The target is a cupin domain-containing protein from Thermus.

Target sequence: MAAGDFSFQPQYGKLVSYDKERFNAIPLGEGAHLKALLTAFLPGQFIPLHTPGVDLALLVLRGRGWLVVEEREIELAPGSVALVPKGTRRGIRATTKMVLFQVVAPPPKEADHAEVQRKLTKGVF
Starting binder, the first parent: SDFEKIMRELLRRAAALPPKERREAEAAIREFERRFGAQLDNLSDEAYAFSAEIFERYGGTPNV

Structure prediction before any mutation:
């Protein structure tokens, strides 16, 4: 691990941006064992259901939506926190404009992205 | 086609970037087109993954 490498943002809001066609992933940094990012959603945008090989921790910074884990739907609100182990089918839908802080471990492989990207392109949760 | 939709969205994303990042994104988008442009509606998982990495790489502000 290289000395002096780190990421810092005094106000996450300065990094937040939205994409009108899909949720926006905003990388914050990647270490040897994890990756941190913000995800920004306009109302109705989503991260599709998928079963990634990485653990997820999230904190809702702003807005409201739903976390889907296996067969459960769980309401998200500012301050909500969750940990979803790797290999668990999950998805996230925004009801309002929503911003999440997410940490995934280990950093995802390119193959983990294909299912999400295909579903997003087709508009499928 | 899925290829055309992804291309449109990537090019829009690139156009909003500062000049250096825009040139880098456009080079990646040209590589995406070169490798996968003939697939149109039958994009491989590799094509989807390649495009997804471009969206993520150019989705936010670099950290300090």
């Amino acid at each position: 691990m290289a000395a002096g490498d780190f990421s810092f943002q005094p106000q996450y809001g300065k990094l937040v941006s939205y994409d009108k066609e899909r949720f926006n992933a905003i990388p914050l940094g990647e270490g040897a064992h994890l990756k941190a990012l913000l995800t920004a959603f306009l109302p109705g945008q989503f991260i599709p259901l998928h079963t990634p090989g990485v653990d997820l921790a999230l904190l809702v910074l702003r807005g409201r939506g739903w976390l889907v884990v296996e067969e459960r739907e769980i309401e998200l609100a500012p301050g909500s926190v969750a940990l979803v182990p790797k290999g668990t089918r999950r998805g996230i839908r925004a009801t309002t404009k929503m911003v999440l802080f997410q940490v995934v471990a280990p950093p995802p492989k390119e193959a983990d992205h294909a299912e999400v990207q295909r579903k997003l392109t087709k508009g499928v949760f | 086609s899925d290829f055309e939709k992804i291309m449109r969205e990537l090019l829009r994303r690139a156009a909003a970037l500062p000049p250096k990042e825009r040139r880098e994104a456009e080079a990646a988008i040209r590589e995406f087109e070169r490798r996968f442009g003939a697939q149109l509606d039958n994009l491989s998982d590799e094509a989807y993954a390649f495009s997804a990495e471009i969206f993520e790489r150019y989705g936010g502000t670099p950290n300090v």

The structures here are computed, and every change in binding is a model's forecast, not something anyone has measured.

A mutant of the starting binder carries three swaps: Arg13 to Tyr in helix 1, Glu53 to Pro in helix 3, and Thr61 to Leu in the C-terminal loop. In the parent, Arg13 forms a salt bridge with the target's Asp19, Glu53 sits near the target's Glu110, a like charge, and Thr61 has no steady contact. Answer with up, down or flat: how is binding predicted to change?

Down, by a large margin in the prediction, so the parent stays. The model settles on no reliable placement for this mutant, so there are no new contacts to read. Proline tends to disrupt helices, which may contribute, but the three swaps can't be separated.

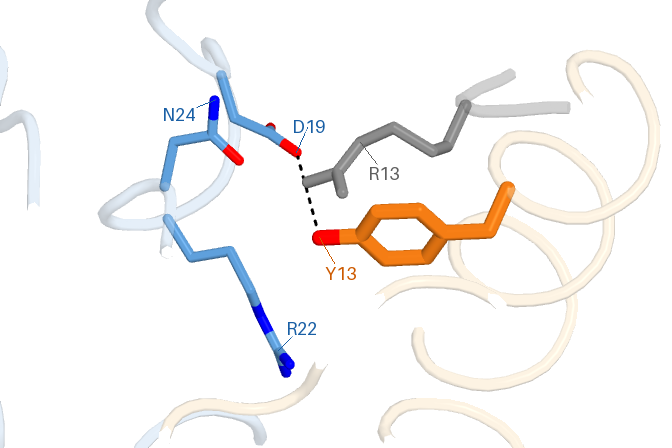
Binder Arg13 to Tyr, with the old side chain in gray, the new one in orange and target residues Asp19, Arg22 and Asn24 in blue. Throughout, dashed lines are the polar contacts of just the one model drawn; only those that persist from model to model count as bonds in the text.

The next mutant combines Glu9 to Arg in helix 1 with Thr61 to Phe and Pro62 to Ala in the C-terminal loop. Glu9 lies against the target's Glu21, acid beside acid, while Thr61 and Pro62 have no steady contact. Is this mutant predicted to bind the target more or less avidly than the parent?

Far more avidly, the model predicts, and all three swaps carry into a new parent. Arg9 now forms a salt bridge with the target's Asp19, though it also sits near Arg22. Phe61 packs against His113, Val116, Gln117 and Leu120 of the target; Ala62 makes only light contact. The binder also shifts in its pose. A basic residue probably suits this acidic patch, and an aromatic one the largely nonpolar pocket, but the trio shares the credit.

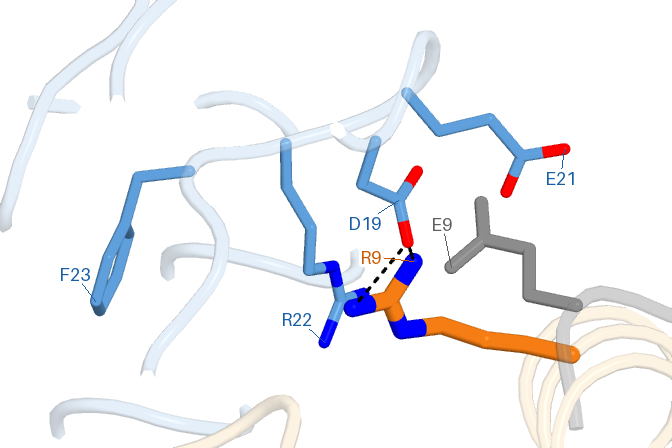
Binder Glu9 to Arg, with target residues Asp19, Glu21, Arg22 and Phe23.

From this parent, a mutant takes Asp45 to Ser and Glu56 to Pro, both in helix 3, and Asn63 to Val in the loop. Asp45 pairs with the target's Arg118 and packs on Ala114. Glu56 pairs with Lys35 and hydrogen-bonds to His113. Asn63 hydrogen-bonds to His50 and His113, and packs on Pro108, Asp112 and His113. Does the mutant gain or lose affinity in the prediction?

It is predicted to lose affinity, and the parent stands. Ser45 only grazes Ala114, Pro56 has no steady contact, and Val63 keeps the packing without the hydrogen bonds. Lost charge pairs and polar contacts are a likely reason, though no single swap can be blamed.

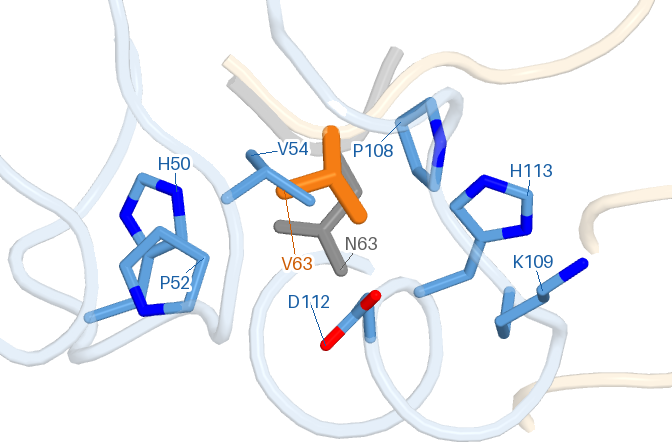
Binder Asn63 to Val, with target residues His50, Pro52, Val54, Pro108, Lys109, Asp112 and His113.

One swap alone: Gly60 to Ile, in the loop after helix 3. Gly60 shares a backbone-to-backbone hydrogen bond with the target's Ala25. Should this be considered a gain-of-binding mutant, as far as the model can tell?

No; it is predicted to lose binding heavily, and Gly60 stays. Ile60 has no steady contact with the target, and Phe61 beside it loses its packing on His113 and Val116. A bulky side chain probably doesn't fit where glycine lets the loop run close.

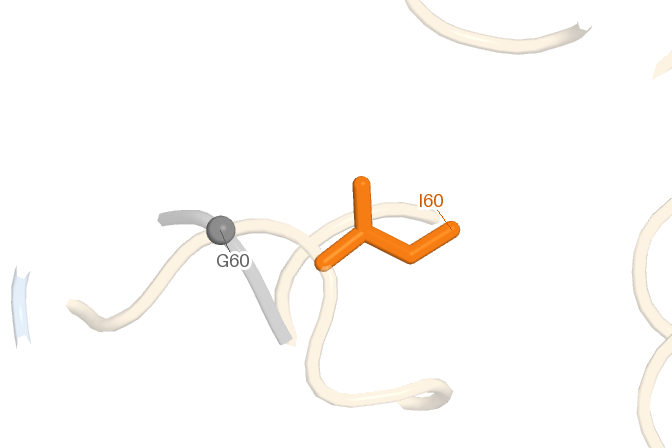
Binder Gly60 to Ile, with the old binder laid onto the new pose and no target residue close enough to be drawn.

Now Ala52 to Leu, in helix 3. Ala52 packs on the target's His113 and Gln117. Up, down or flat, in the model's view?

Flat: predicted binding is about the same, and the parent is kept. Leu52 touches the same two residues, but the pose shifts. Phe55 gains packing on Arg22 and Gly59 a backbone hydrogen bond to Asn24, while Arg9 loses its contacts with Asp19 and Arg22. These gains and losses may roughly cancel.

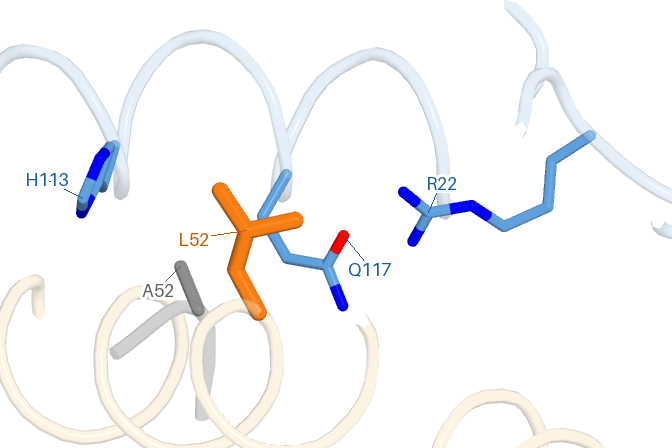
Binder Ala52 to Leu, with target residues Arg22, His113 and Gln117.

Next, Glu53 to Ser, also in helix 3. Glu53 packs on the target's Glu110, again with two negative charges close together. Would you expect the model to have this mutant binding more or less avidly?

More avidly, it predicts, and Ser53 joins the parent. The serine still packs on Glu110, and Glu56 gains packing on His113. As this is the only swap, the predicted gain belongs to it, and relief of the charge repulsion is the likely reason.

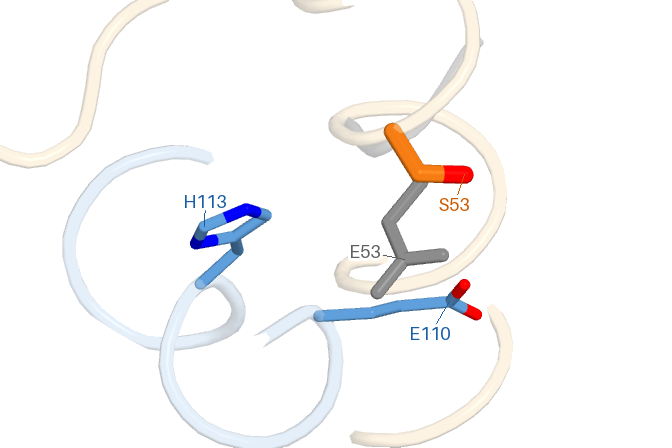
Binder Glu53 to Ser, with target residues Glu110 and His113.

A triple mutant follows: Arg9 to Asp, Phe55 to Met and Gly60 to Gln. In the parent, Arg9 makes salt bridges with the target's Asp19 and Glu21, Phe55 packs on Gln117, and Gly60 keeps its backbone bond to Ala25. Is affinity predicted to be gained or lost?

Lost, according to the model, and none of the three is kept. Asp9 only brushes Arg22, Met55 still packs on Gln117, and Gln60 barely meets Ala25. Arg8 and Arg12 also lose their salt bridges with Glu21. Putting an acid in front of acids is a plausible cause, but the other swaps may matter too.

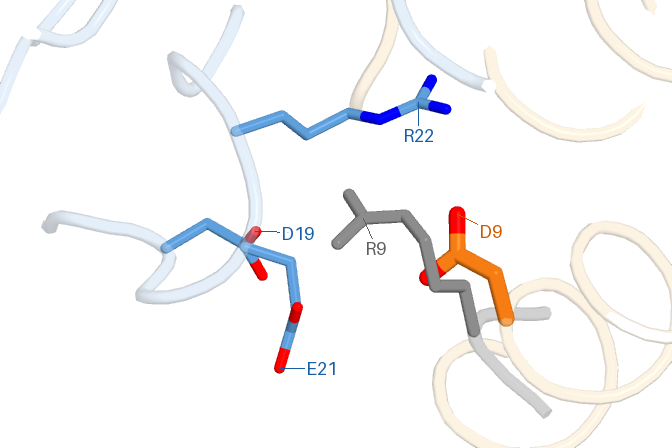
Binder Arg9 to Asp, with target residues Asp19, Glu21 and Arg22.

Consider Lys5 to Arg, Tyr48 to Leu and Phe61 to Leu together. Lys5 packs on the target's Thr121; Tyr48 on Ala114, Gln117 and Arg118; Phe61 on His113, Val116, Gln117 and Leu120. Should this count as a gain of binding on the model's terms?

No, it is predicted to lose a great deal, and the parent is unchanged. No trustworthy pose emerges, so the new contacts are unknown. Two aromatic rings that pack on the target are gone, which may be the reason, though the swaps were not tested apart.

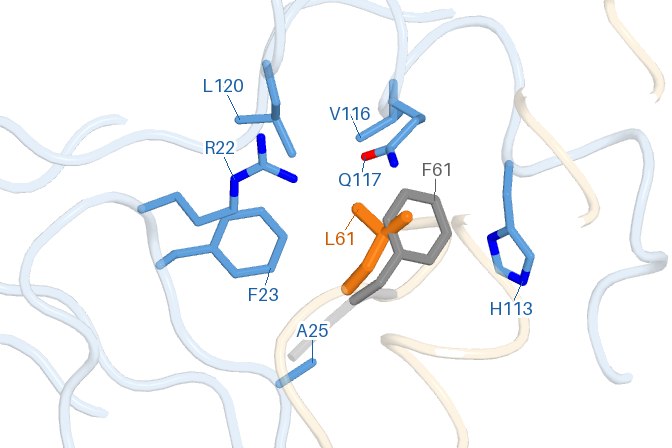
Binder Phe61 to Leu, with target residues Arg22, Phe23, Ala25, His113, Val116, Gln117 and Leu120.

Ile6 to Tyr is a lone swap in helix 1, where Ile6 packs on the target's Thr121. Does predicted binding go up, down or stay flat?

Down, and by a lot in the prediction, so Ile6 remains. The model again finds no dependable pose. A larger, more polar side chain may not fit here, but there are no contacts to confirm it.

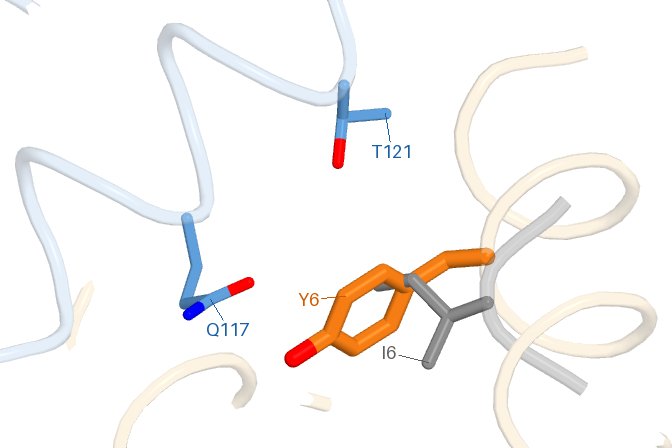
Binder Ile6 to Tyr, with target residues Gln117 and Thr121.

What about Phe61 to Trp, one aromatic for another? Phe61 packs on the target's His113, Val116, Gln117 and Leu120. Is the mutant predicted to bind more or less avidly?

Less avidly, by the model's estimate, and Phe61 stays. Trp61 gains a hydrogen bond to Gln117 but loses its packing on Leu120, and Glu56 no longer packs on His113. The larger ring probably fits this pocket less well.

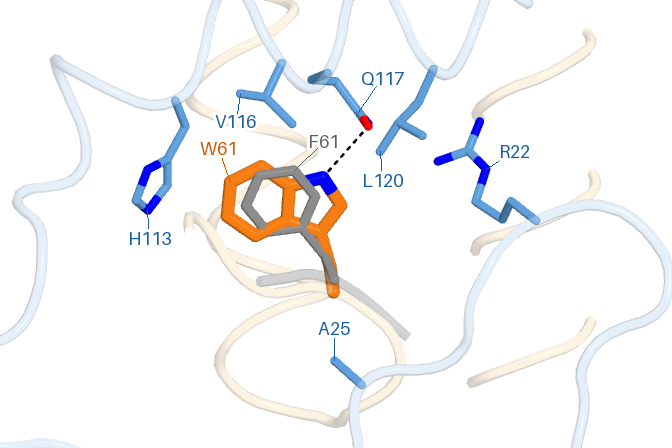
Binder Phe61 to Trp, with target residues Arg22, Ala25, His113, Val116, Gln117 and Leu120.

Another triple: Asp2 to His, Tyr48 to Gln and Phe55 to Met. Asp2 forms a salt bridge with the target's Lys122 and packs on Thr121, Tyr48 packs on Ala114, Gln117 and Arg118, and Phe55 packs on Gln117. Gain or loss of affinity, as modelled?

A large predicted loss, which leaves the parent in place. With no credible pose, the new contacts can't be described. The mutant gives up an acid facing a lysine and two aromatic side chains, any of which could matter.

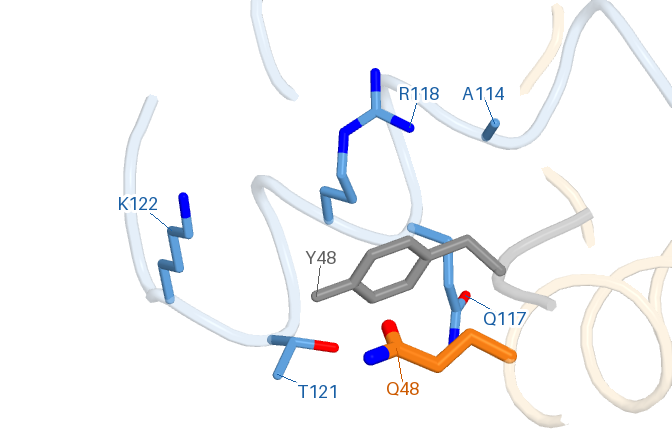
Binder Tyr48 to Gln, with target residues Ala114, Gln117, Arg118, Thr121 and Lys122.

Arg9 to Tyr is now joined by Ala49 to Glu and Phe50 to Ile, both in helix 3. Arg9 bridges the target's Asp19 and Glu21, Ala49 packs on Glu110, and Phe50 scarcely reaches that same residue. Should the model be expected to call this a gain of binding?

No, it predicts a large loss, and the parent holds. Tyr9 packs on Arg22 but has no charge to offer the acids. Glu49 packs on Ala111 and Ala114, and Ile50 has no steady contact. Elsewhere, Gly60 loses its backbone bond to Ala25. The missing positive charge is one likely factor among several.

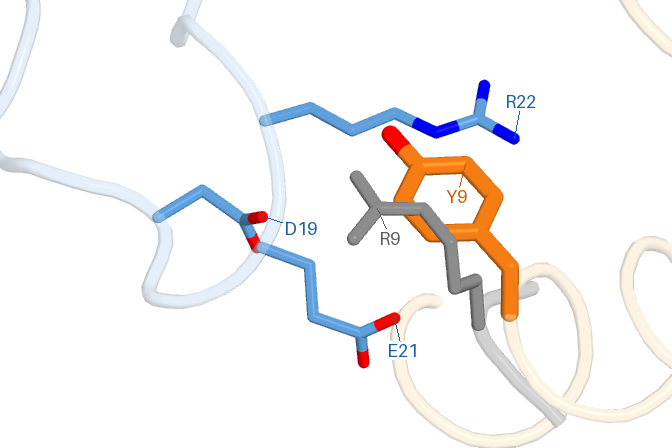
Binder Arg9 to Tyr, with target residues Asp19, Glu21 and Arg22.

Asn63 to Arg is tried alone. Asn63 hydrogen-bonds to the side chains of the target's His50 and His113 and to the backbone of Asp112. Up, down or flat, by prediction?

Down, steeply, in the model's ranking, so Asn63 is retained. Yet Arg63 looks busy: it forms a salt bridge with Asp112, keeps the bond to that residue's backbone, and packs on Pro52 and Val116 as well. It does lose the hydrogen bonds to both histidines, but the contacts alone don't explain so large a drop.

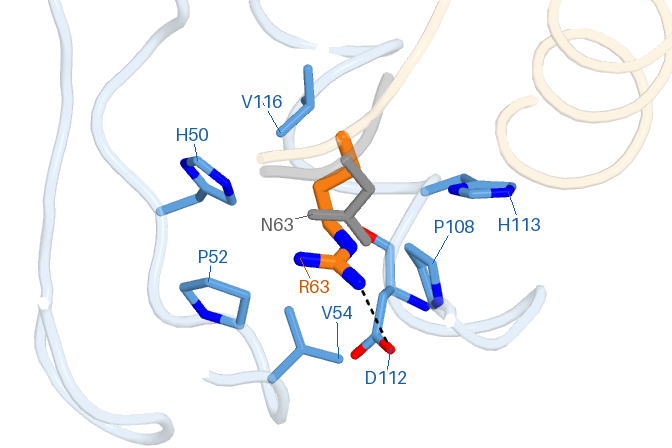
Binder Asn63 to Arg, with target residues His50, Pro52, Val54, Pro108, Asp112, His113 and Val116.

Gly59 to Ala adds a single methyl group in the loop, where Gly59 lightly touches the target's Ala25 and Pro27. More or less avid binding, in the model's judgment?

Less avid, it predicts, and the glycine stays. Ala59 packs on Pro27, but Asn63 loses its hydrogen bond to His113. Even a small side chain may disturb how this loop settles.

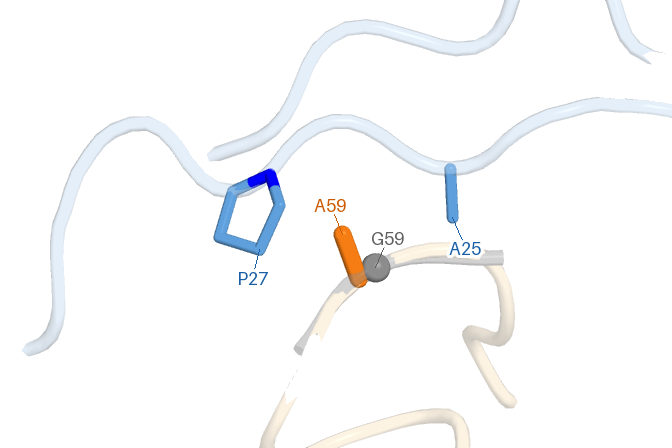
Binder Gly59 to Ala, with target residues Ala25 and Pro27.

Here Lys5 to Ser comes with Arg57 to Phe and Gly59 to Phe. Lys5 packs on the target's Thr121, Arg57 has no steady contact, and Gly59 makes only light ones. Does the mutant gain or lose predicted affinity?

It loses much of it, the model says, and the parent survives. Ser5 hardly reaches Thr121, and neither new phenylalanine finds a steady contact. Arg13 loses its hydrogen bond to Asn24, and Glu56 its packing on His113. Two exposed nonpolar rings with nothing to pack on may be part of the cost.

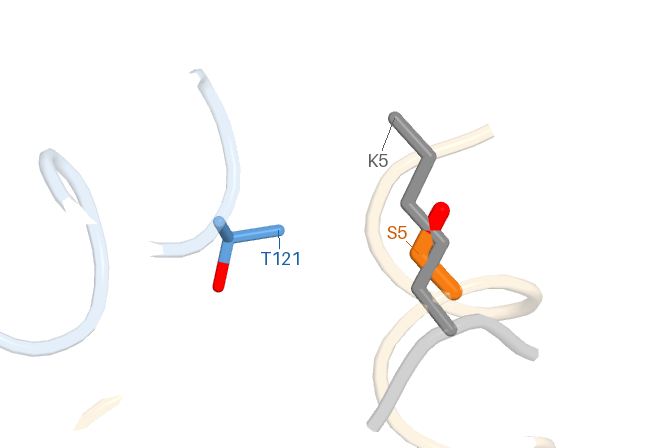
Binder Lys5 to Ser, with target residue Thr121.

Three swaps in helix 3 come next: Asp45 to Glu, Ala49 to Glu and Ser53 to Arg. Asp45 pairs with the target's Arg118 and packs on Ala114, while Ala49 and Ser53 both pack on Glu110. Is this a gain-of-binding mutant in the prediction?

No, a large loss is predicted, and no swap is kept. Glu45 preserves the old contacts, and Glu49 even gains hydrogen bonds to His113 and to the backbone of His113 and Ala114. Arg53, however, barely meets His113, and Asn63 loses its contacts with that histidine. Crowding around His113 is a possible reason.

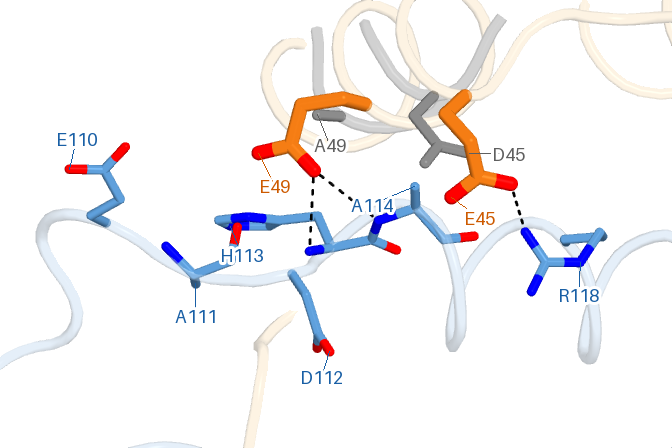
Binder Asp45 to Glu and Ala49 to Glu, with target residues Glu110, Ala111, Asp112, His113, Ala114 and Arg118.

Phe55 to Tyr adds only a hydroxyl group to the ring that packs on the target's Gln117. Up, down or flat, as the model sees it?

Down, with a large predicted loss, and Phe55 remains. Tyr55 only skims Arg22 and Gln117, and Asn63 loses its hydrogen bond to His113. The added polar group probably sits poorly in this contact, though the size of the drop is more than these changes show.

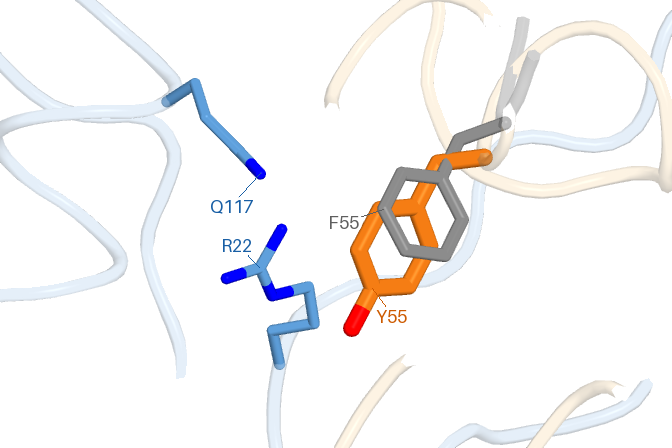
Binder Phe55 to Tyr, with target residues Arg22 and Gln117.

Finally, Arg9 to Ser, Asp45 to Asn and Gly60 to Leu are made together. Arg9 bridges the target's Asp19 and Glu21, Asp45 bridges Arg118, and Gly60 holds its backbone bond to Ala25. Does the model expect more avid binding or less?

Far less avid, it predicts, so the parent is left as it was. Ser9 barely touches Glu21, Asn45 keeps its packing on Ala114 but not the salt bridge, and Leu60 has no steady contact. Two charge pairs and a backbone bond disappear together, a likely but shared cause.

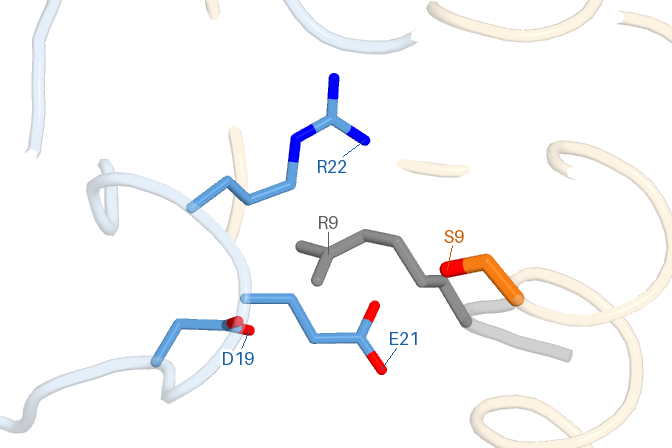
Binder Arg9 to Ser, with target residues Asp19, Glu21 and Arg22.

The best design overall is therefore the parent that has stood since Glu53 became Ser. It differs from the starting binder by Glu9 to Arg, Glu53 to Ser, Thr61 to Phe and Pro62 to Ala, and is predicted to bind far better.

Final binder: SDFEKIMRRLLRRAAALPPKERREAEAAIREFERRFGAQLDNLSDEAYAFSASIFERYGGFANV

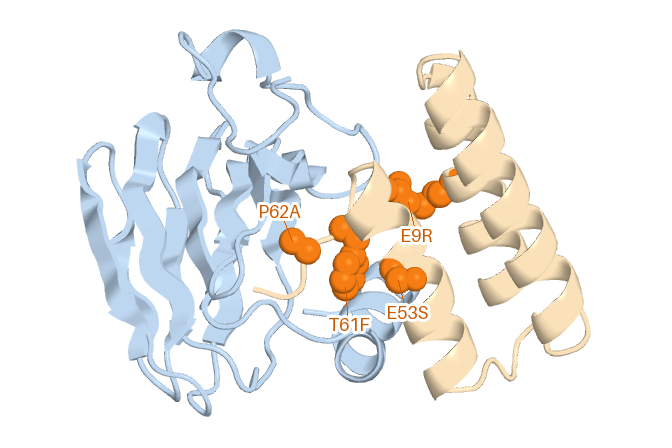
The whole final complex, with the target in pale blue, the binder in pale orange, and the side chains that differ from the start as orange spheres.

What, then, does this target want from a binder? In helix 1, the predictions favor basic residues facing the target's Asp19 and Glu21: Arg8, Arg9, Arg12 and Arg13. Every replacement of Arg9 fares worse, though always alongside other swaps. Ile6, beside Thr121, should not become tyrosine.

In helix 3, they favor an acid at 45 for Arg118 and one at 56 for Lys35 and His113, again on evidence from combined swaps. Near Glu110, a small neutral residue at 53 beats glutamate, and glutamate at 49 appears only in mutants that do much worse. Position 52 tolerates alanine or leucine. Position 55 wants phenylalanine rather than tyrosine, and Tyr48 looks worth keeping, though it was never tested alone.

In the C-terminal loop, phenylalanine at 61 suits the pocket better than tryptophan. Glycine is favored at 59 and 60, where added side chains bring predicted losses. Asn63 is best left to its hydrogen bonds, since arginine does much worse despite its many contacts. Above all, avoid placing like charges together, putting bulk in the tight loop, or judging a swap by its number of contacts alone.